# Substitutions in a nanobody against Arabidopsis FAD synthetase 1

The target was chloroplastic FAD synthetase 1 (RIBF1) from Arabidopsis thaliana.

Target sequence: AEGLSPVAGGIVALGKFDALHIGHRELAIQAARIGTPYLLSFVGLAEVLGWKPRAPIVAKCDRKRVLSSWASYCGNIAPVEFEIEFASVRHLNPQQFVEKLSRELRVCGVVAGENYRFGYRASGDASELVRLCKDFGISAYIINSVMDKNQVSVNTEEEDSKSKERGQVSSTRVRHALAAGDVRYVTELLGRPHRVISRTRTQDLTSKRGRISLQTSSLLNLPPGNGVYKACSLIVGDKHPISCKVIVDTSNLYIETEEERFHNSDESQEFQLLGIEFG

Starting nanobody, numbered sequentially like the target: ELQLVESGGGLVQAGGSLTVSCAASGFTFSDYAMGWSRQAPGKERELVAAITYGGSTYYADTVKGRFTISRDNAKNTLYLQMNSLKPEDTAMYYCAAGPSYWGFDLSDDFDYWGQGTQVTVSG

Modelled complex:
């Protein structure tokens, strides 16, 4: 007999949570209003489908920090991720998947976006999710899409057409904004500055004339496009962020401290995680 | 190797119609959602339509009622029929493929993109 699942009794948000953008955050917020919030994700899709993996928008090691930051929106309960191997569910039809949620995972409820699709060949939609959940005794809540209408000005006399021109918040939009180097817009879409994580040898953190040079192959998640980014922060271990300029090119990422206060912090570890926040 | 090749773009008068198509190869077509996005100069890329293998669809509000997405699963081909075209529809139109099926909002993310086909609406 299986023990209880980690999500038993919880409210699971359903989606592909690559970006953890404000639309994903809204799903977690709504789950938290109902009960204990979880994000239910699938892993191993690229392997099953034979696709080349893409660099993630959020580094796996950084996801807990991001989710912890949502606690203030979620009634002081940070949502927790639960991952399901995609291969284990790939061929389930919509009813079989909802049955798994009810009988195997023992969730109390689900939250999903209005365009959610699930089950083999995406044969289930949000309406079917609601209907099937009712049949299996699970609460189901469908959440409207979050629109990209977060304006700098609070002047409400501005035309609604300008808000609507930006469209729906999406992981695709985050990726395109990153590729264009528009880190301010990425901040709006994510609800936080974009943080890039590098796993770097400690000896490579030695500043040479106030510059650290990293290869893009050391990055654990997607950097912004080639360009110069003047308002960045460098995070080394538990230290206060250091103001810096970052230059991104195809093969390298260069970090320059504006105030020349960067000092090589040679900890005893062979490798360190380096955080670079853009914006 | 997954490939997406768009065709059918061109110049059309306002109020007219045009169909663009996308030939897909290098993957099991039935495992994927397909979509069309567009990008006009100086604008953000916009998902205009998406479709699952089984025919479930999404349309952006800006094109609803005027555009129809369809797929021919036997030919591994995706179509976008565009009617009542407006100058604002002028854009590069990109074919997209993503995991159609498990655990995502159909409008949220696509993994692969074609090179695009230009649609220009005059008048």
């Amino acid at each position: 007999a299986e023990g209880l699942s980690p999500v038993a009794g919880g409210i699971v948000a359903l989606g592909k949570f690559d970006a953890l953008h404000i639309g994903h955050r809204e799903l977690a917020i709504q789950a938290a209003r109902i009960g204990t919030p979880y994000l239910l994700s699938f892993v191993g899709l690229a392997e099953v489908l034979g696709w080349k993996p893409r660099a993630p928008i959020v580094a796996k090691c950084d996801r807990k920090r991001v989710l912890s930051s949502w606690a203030s929106y979620c009634g002081n309960i940070a949502p927790v991720e639960f991952e399901i191997e995609f291969a284990s569910v790939r061929h389930l039809n919509p009813q079989q998947f909802v049955e798994k949620l009810s009988r195997e995972l023992r969730v109390c409820g689900v939250v999903a976006g209005e365009n959610y699709r699930f089950g083999y060949r995406a044969s289930g939609d949000a309406s079917e999710l609601v209907r099937l959940c009712k049949d299996f005794g699970i609460s189901a809540y469908i959440i409207n899409s979050v629109m990209d209408k977060n304006q700098v000005s609070v002047n409400t006399e501005e035309e609604d057409s300008k808000s609507k021109e930006r469209g729906q918040v999406s992981s695709t939009r985050v990726r395109h904004a990153l590729a264009a180097g528009d880190v301010r817009y990425v901040t709006e879409l994510l609800g936080r500055p974009h943080r890039v994580i590098s796993r770097t040898r400690t000896q490579d953190l030695t500043s040479k004339r106030g510059r650290i040079s990293l290869q893009t192959s050391s990055l654990l998640n997607l950097p912004p496009g080639n360009g110069v980014y003047k308002a960045c922060s460098l995070i080394v271990g538990d230290k206060h962020p250091i103001s810096c300029k970052v230059i991104v090119d195809t093969s390298n990422l260069y970090i320059e401290t504006e105030e020349e206060r960067f000092h090589n912090s040679d900890e005893s570890q062979e490798f360190q995680l380096l955080g670079i926040e853009f914006g | 190797e997954l490939q997406l090749v768009e065709s059918g773009g061109g110049l059309v008068q306002a109020g007219g119609s045009l169909t663009v198509s996308c030939a897909a190869s290098g993957f099991t077509f039935s495992d994927y959602a397909m979509g069309w996005s567009r990008q006009a100069p100086g604008k953000e890329r916009e998902l205009v339509a998406a479709i699952t293998y089984g025919g479930s669809t999404y349309y952006a509000d800006t094109v609803k009622g005027r555009f129809t997405i369809s797929r021919d699963n036997a030919k591994n081909t995706l179509y976008l029929q565009m009617n009542s075209l407006k100058p604002e529809d002028t854009a590069m139109y990109y074919c997209a493929a993503g995991p159609s099926y498990w655990g995502f909002d159909l409008s949220d993310d696509f993994d692969y993109w074609g090179q695009g086909t230009q649609v220009t609406v005059s008048g």

All structures and binding effects described here were predicted by computation, and none was measured.

## T57D, D108S and Y112A

In the starting binder, the backbone of T57 (CDR2) hydrogen-bonded to target R117. In CDR3, D108 hydrogen-bonded to target H21, H24, S171 and T172, and Y112 lay against target W51. Together, T57D, D108S and Y112A produced a loss in predicted binding and were discarded.

Binder S108 rested on target S170 and kept a backbone bond to T172, but lost both histidines. Binder D57 only grazed target R117, and A112 had no lasting partner. Any of these losses could have contributed.

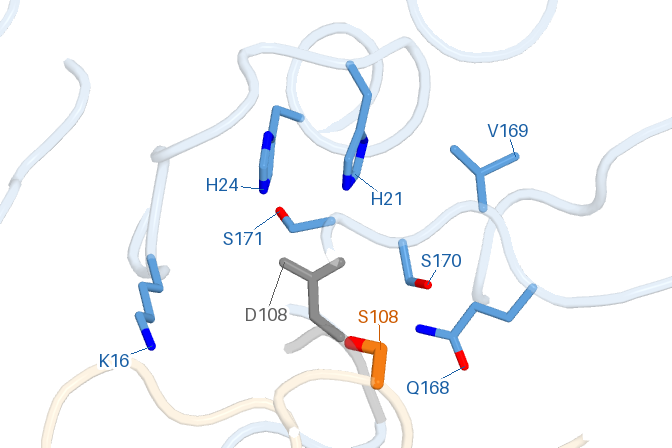
D108S, with the old side chain gray, the new one orange and target residues, including H21, H24 and S171, blue. These views use one predicted model apiece and draw its polar contacts as dashes; the text follows the consensus of the predictions, so the two can differ.

## G98K and S100D

In CDR3, G98 lightly touched target W51, and S100 brushed target R121 and A122. Predicted binding after G98K and S100D was weaker, so the starting design remained the current lead.

Binder K98 found no stable contact, and D100 formed no salt bridge with target R121. Binder W102 lost its hold on target R90, which suggested an indirect effect on the loop.

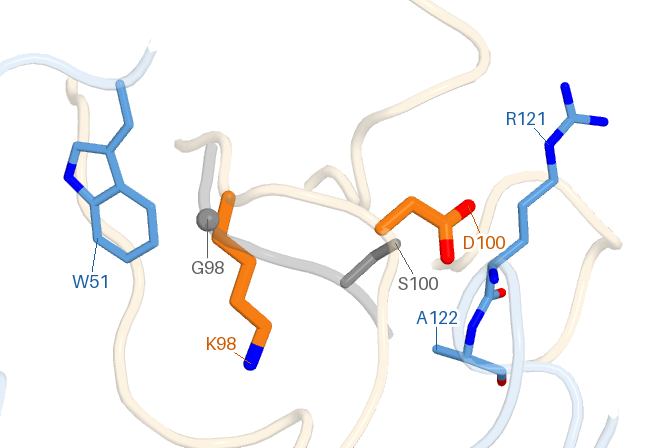
S100D and G98K beside target W51, R121 and A122.

## Y53S, G98K and S100T

Binder Y53 (CDR2) lay against target R121, while G98 and S100 made only marginal contacts. The Y53S, G98K and S100T substitutions decreased the computed affinity and were not kept.

Binder S53 and G54 hydrogen-bonded to the backbone of target R121, and T100 packed against that residue. Losses elsewhere, including the packing of binder Y32 on target W51, may have outweighed these additions.

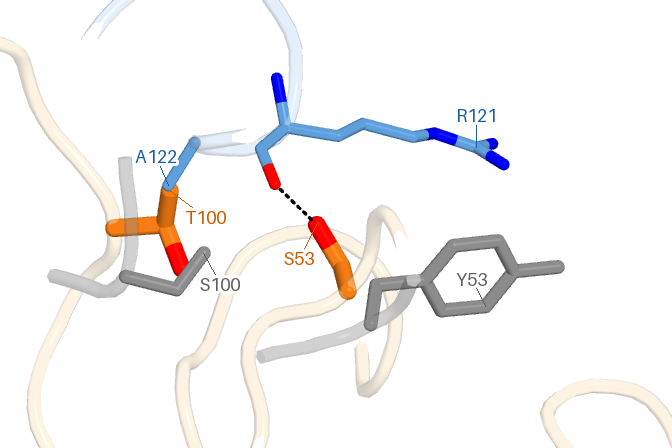
S100T and Y53S with target R121 and A122.

## Y53S, G98K and D108E

This mutant combined Y53S and G98K with D108E, lengthening the aspartate that bonded to target H21, H24, S171 and T172. When introduced into the binder, the substitutions impaired modelled binding, and the current lead stood.

Binder S53 again bonded to the backbone of target R121, but E108 merely rested on target S170. The lost hydrogen bonds were a plausible cost in this background.

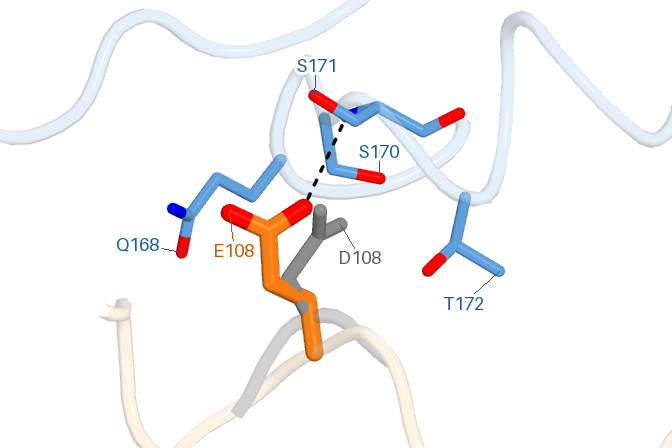
D108E near target Q168, S170, S171 and T172, with the old binder overlaid on the new pose.

## Y53S, G98K and D111E

Here Y53S and G98K accompanied D111E in CDR3, where D111 formed salt bridges with target K16 and R54 and touched target W51. Introduced into the current lead, the set produced a slight gain in predicted binding and was carried forward.

Binder E111 retained only target R54, while binder T52, S53 and G54 bonded to the target backbone at R121 and A122. The smaller serine may have let CDR2 settle closer, although similar bonds had appeared in a mutant that fared worse.

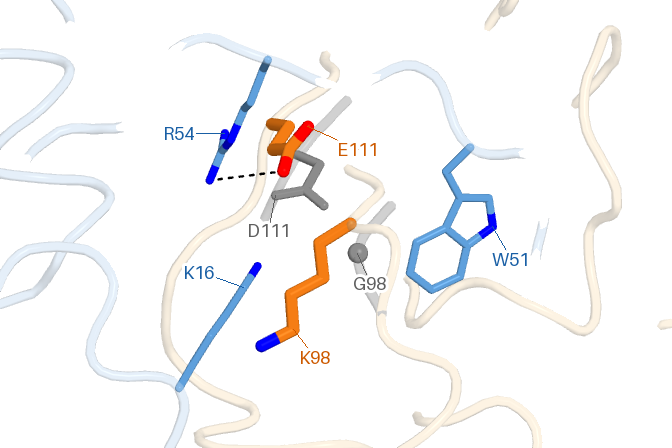
D111E and G98K with target K16, W51 and R54.

## D31Y, G35S and D108E

In the current lead, D31 (CDR1) grazed target L49 and W51, G35 (CDR1) had no regular partner, and D108 hydrogen-bonded to target S170, S171 and T172. Computed binding after D31Y, G35S and D108E was weaker, and the mutant was dropped.

Neither new CDR1 residue engaged the target, and binder E108 exchanged the aspartate's bonds for one to target H21. Binder Y101 lost contacts with target L49, W51 and R121, a possible source of the decline.

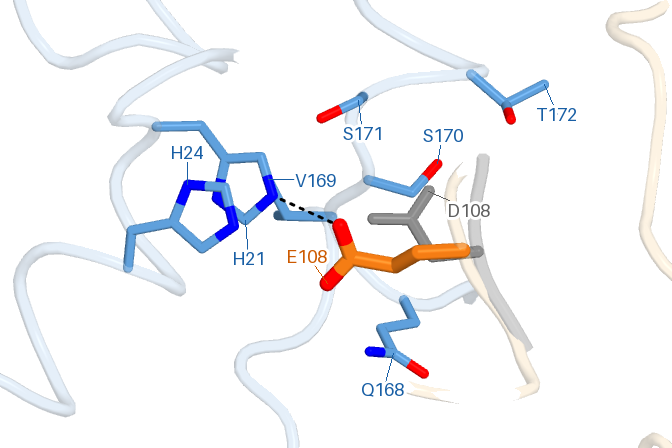
D108E among target H21, H24, S170, S171 and T172.

## G35S, D108E and E111D

G35S and D108E were next combined with E111D, which shortened the binder glutamate paired with target R54. These changes decreased the predicted affinity and were not retained.

Binder D111 preserved the salt bridge. Binder E108 bonded to target H21 and S171 but approached the negative charge of target D18. Binder Y101 again lost contacts, so a disturbance of CDR3 may have contributed.

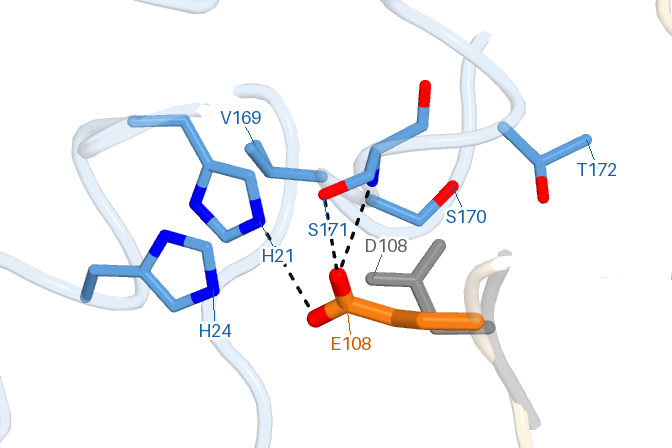
D108E with target H21, H24 and V169 through T172.

## D31Y, A50T and E111D

Binder D31 skimmed target L49 and W51, A50 (CDR2) made no persistent contact, and E111 paired with target R54. When introduced together, D31Y, A50T and E111D greatly impaired predicted binding and were rejected.

The mutant could not be placed reliably on the target, so no contacts explained the result. A50T was unique to this mutant but was never tested alone.

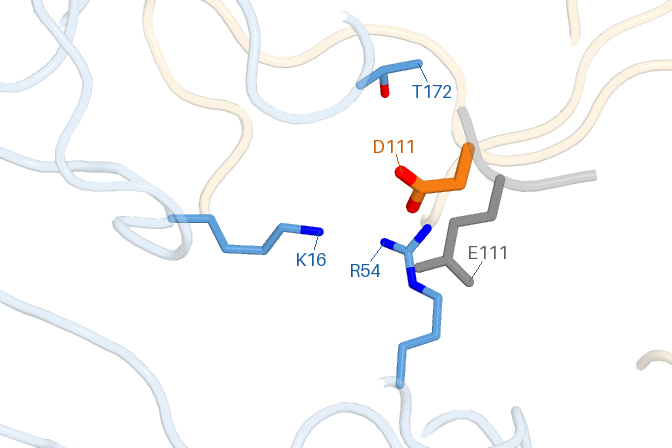
E111D with target K16, R54 and T172.

## G54E and E111D

Binder G54 (CDR2) shared a backbone hydrogen bond with target R121, and E111 formed its salt bridge with target R54. Introduced into the current lead, G54E and E111D produced a large loss in modelled binding and were set aside.

Binder E54 touched target R121 without the backbone bond, and neighbouring binder T52 and S56 lost their bonds to target A122 and R117. Because D111 paired with both target K16 and R54, the likelier cause was the loss of a glycine whose small size and flexibility suited CDR2.

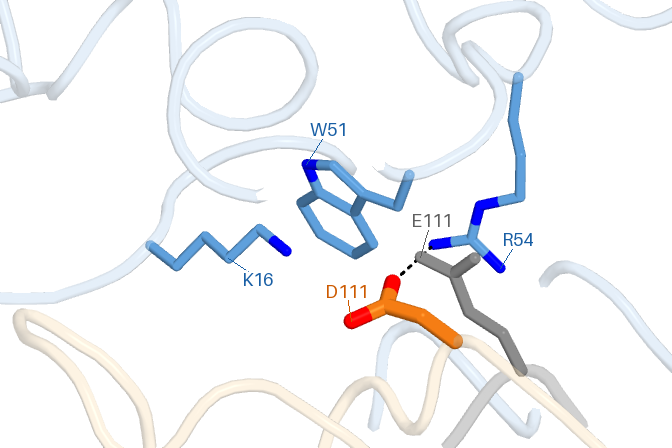
E111D beside target K16, W51 and R54.

## D31Y, K98Q, L106I and D108E

Binder D31 and K98 had little or no target contact. L106 (CDR3) bonded to the backbone of target N115 and lay against target R117, while D108 bonded to target S170 through T172. Predicted binding after D31Y, K98Q, L106I and D108E was much stronger, and this mutant became the current lead.

Binder Y31 packed against target L49 and hydrogen-bonded to target R90, I106 added packing on target N115, and E108 bonded to target H21 and S171. Binder G103 and F104 gained contacts with target R117, although Q98 had no stable partner. D31Y and D108E had both appeared in poorer mutants containing K98, so removing that charge may have helped CDR3 settle, but no substitution was isolated.

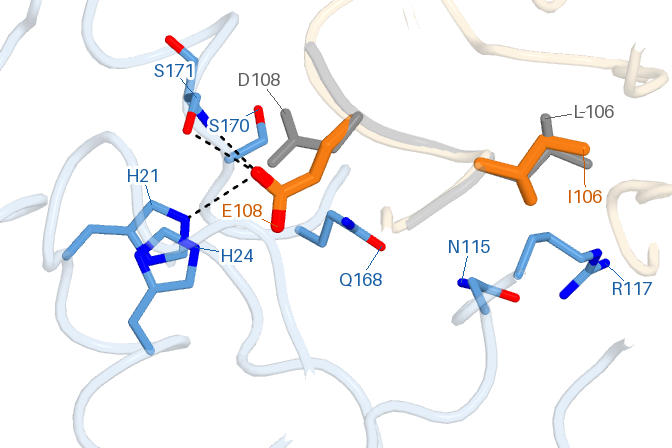
D108E and L106I with target H21, H24, N115, R117 and S171.

## S30D, T62S and E108Q

Binder S30 (CDR1) and T62 (framework) had no consistent contacts, whereas E108 bonded to target H21 and S171 near target D18. The S30D, T62S and E108Q changes did not appreciably alter the computed affinity and were not adopted.

Binder D30 formed a salt bridge with target R121, and Q108 lay against target Q168 and S170 without the former hydrogen bonds. Binder D109 lost salt bridges, so gains and losses may have cancelled.

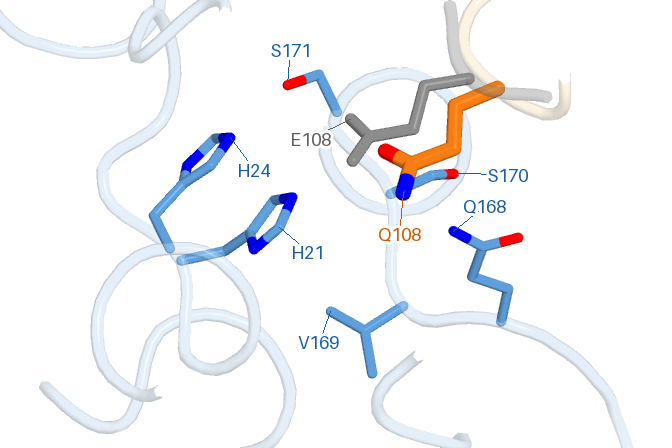
E108Q near target H21, Q168, S170 and S171.

## Y58W and E111D

Binder Y58 (CDR2) rested on target N115, and E111 paired with target R54. When introduced into this binder, Y58W and E111D had essentially no effect on predicted binding, and the current lead was unchanged.

Binder W58 hydrogen-bonded to target N115, and D111 kept the salt bridge while adding a bond to target T172. Both substitutions conserved the side chain's character and partner, which probably explained the tolerance.

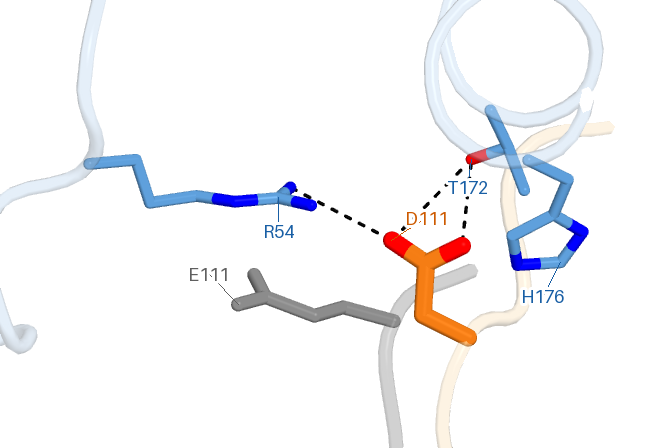
E111D with target R54, T172 and H176.

## S30D, I106L and E111D

Binder S30 lacked a steady partner, I106 contacted target N115 and R117, and E111 paired with target R54. Introduced into the current lead, S30D, I106L and E111D produced a slight gain in computed binding and were kept.

Binder D30 only brushed target R121, and L106 retained the backbone bond to target N115. New links from binder D111 to target T172 and from binder D109 to target R173 may have offset the hydrogen bonds lost by binder E108. Isoleucine at 106 thus appeared unnecessary for maintaining the earlier gain.

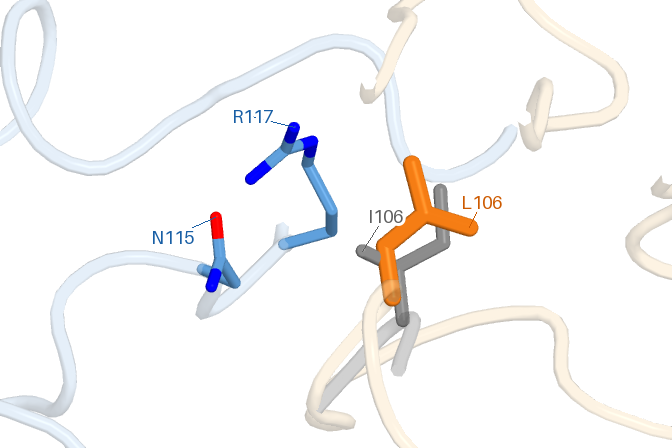
I106L beside target N115 and R117.

## G35S, Q98K and S100L

Binder G35 had no lasting contact, Q98 grazed target R54 and T172, and S100 grazed target W51. Predicted binding after G35S, Q98K and S100L was much weaker, and the mutant was discarded.

None of the new side chains made a firm contact, and binder Y31 and Y32 lost interactions with target W51. The result fitted a cost for lysine at 98, although the other substitutions could also have been responsible.

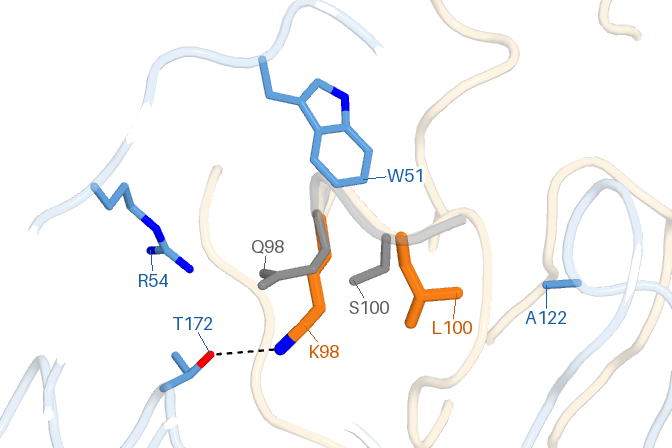
S100L and Q98K with target W51, R54, A122 and T172.

## S30D, D31Y, Y53S, G98Q and D108E

The best design arose from the S30D, I106L and E111D mutant and differed from the start by S30D, D31Y, Y53S, G98Q and D108E. Its predicted binding was far stronger than that of the starting nanobody, and its interface was modelled with confidence.

Final sequence: ELQLVESGGGLVQAGGSLTVSCAASGFTFDYYAMGWSRQAPGKERELVAAITSGGSTYYADTVKGRFTISRDNAKNTLYLQMNSLKPEDTAMYYCAAQPSYWGFDLSEDFDYWGQGTQVTVSG

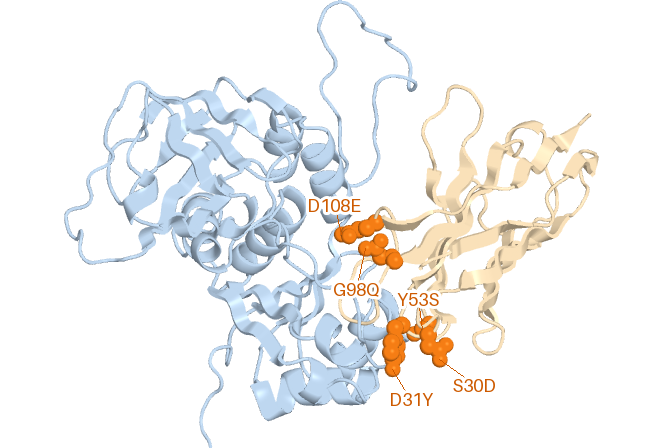
The final complex, with the target pale blue, the binder pale orange and side chains that differ from the start as orange spheres.

The predictions favored an interface carried by aromatic CDR3 residues, although these were never varied. Binder W102 sat among target F42, F86, V89, L92 and F97, and binder Y101 joined Y31 and Y32 around target L49 and W51. The backbones of binder G103, F104 and L106 paired with target R117 and N115, with leucine or isoleucine acceptable at 106. In CDR2, small S53 and G54 bonded to target R121, and position 58 accepted tyrosine or tryptophan. Either acidic residue at binder position 111 paired with target R54, while 108 accommodated aspartate, glutamate or glutamine depending on the background.

The predictions favored glutamine over lysine at binder position 98 and disfavored mutants carrying G54E, A50T, G35S, a replacement of S100, or the combination of T57D, D108S and Y112A. Because every substitution was tested alongside others, these preferences remained inferences.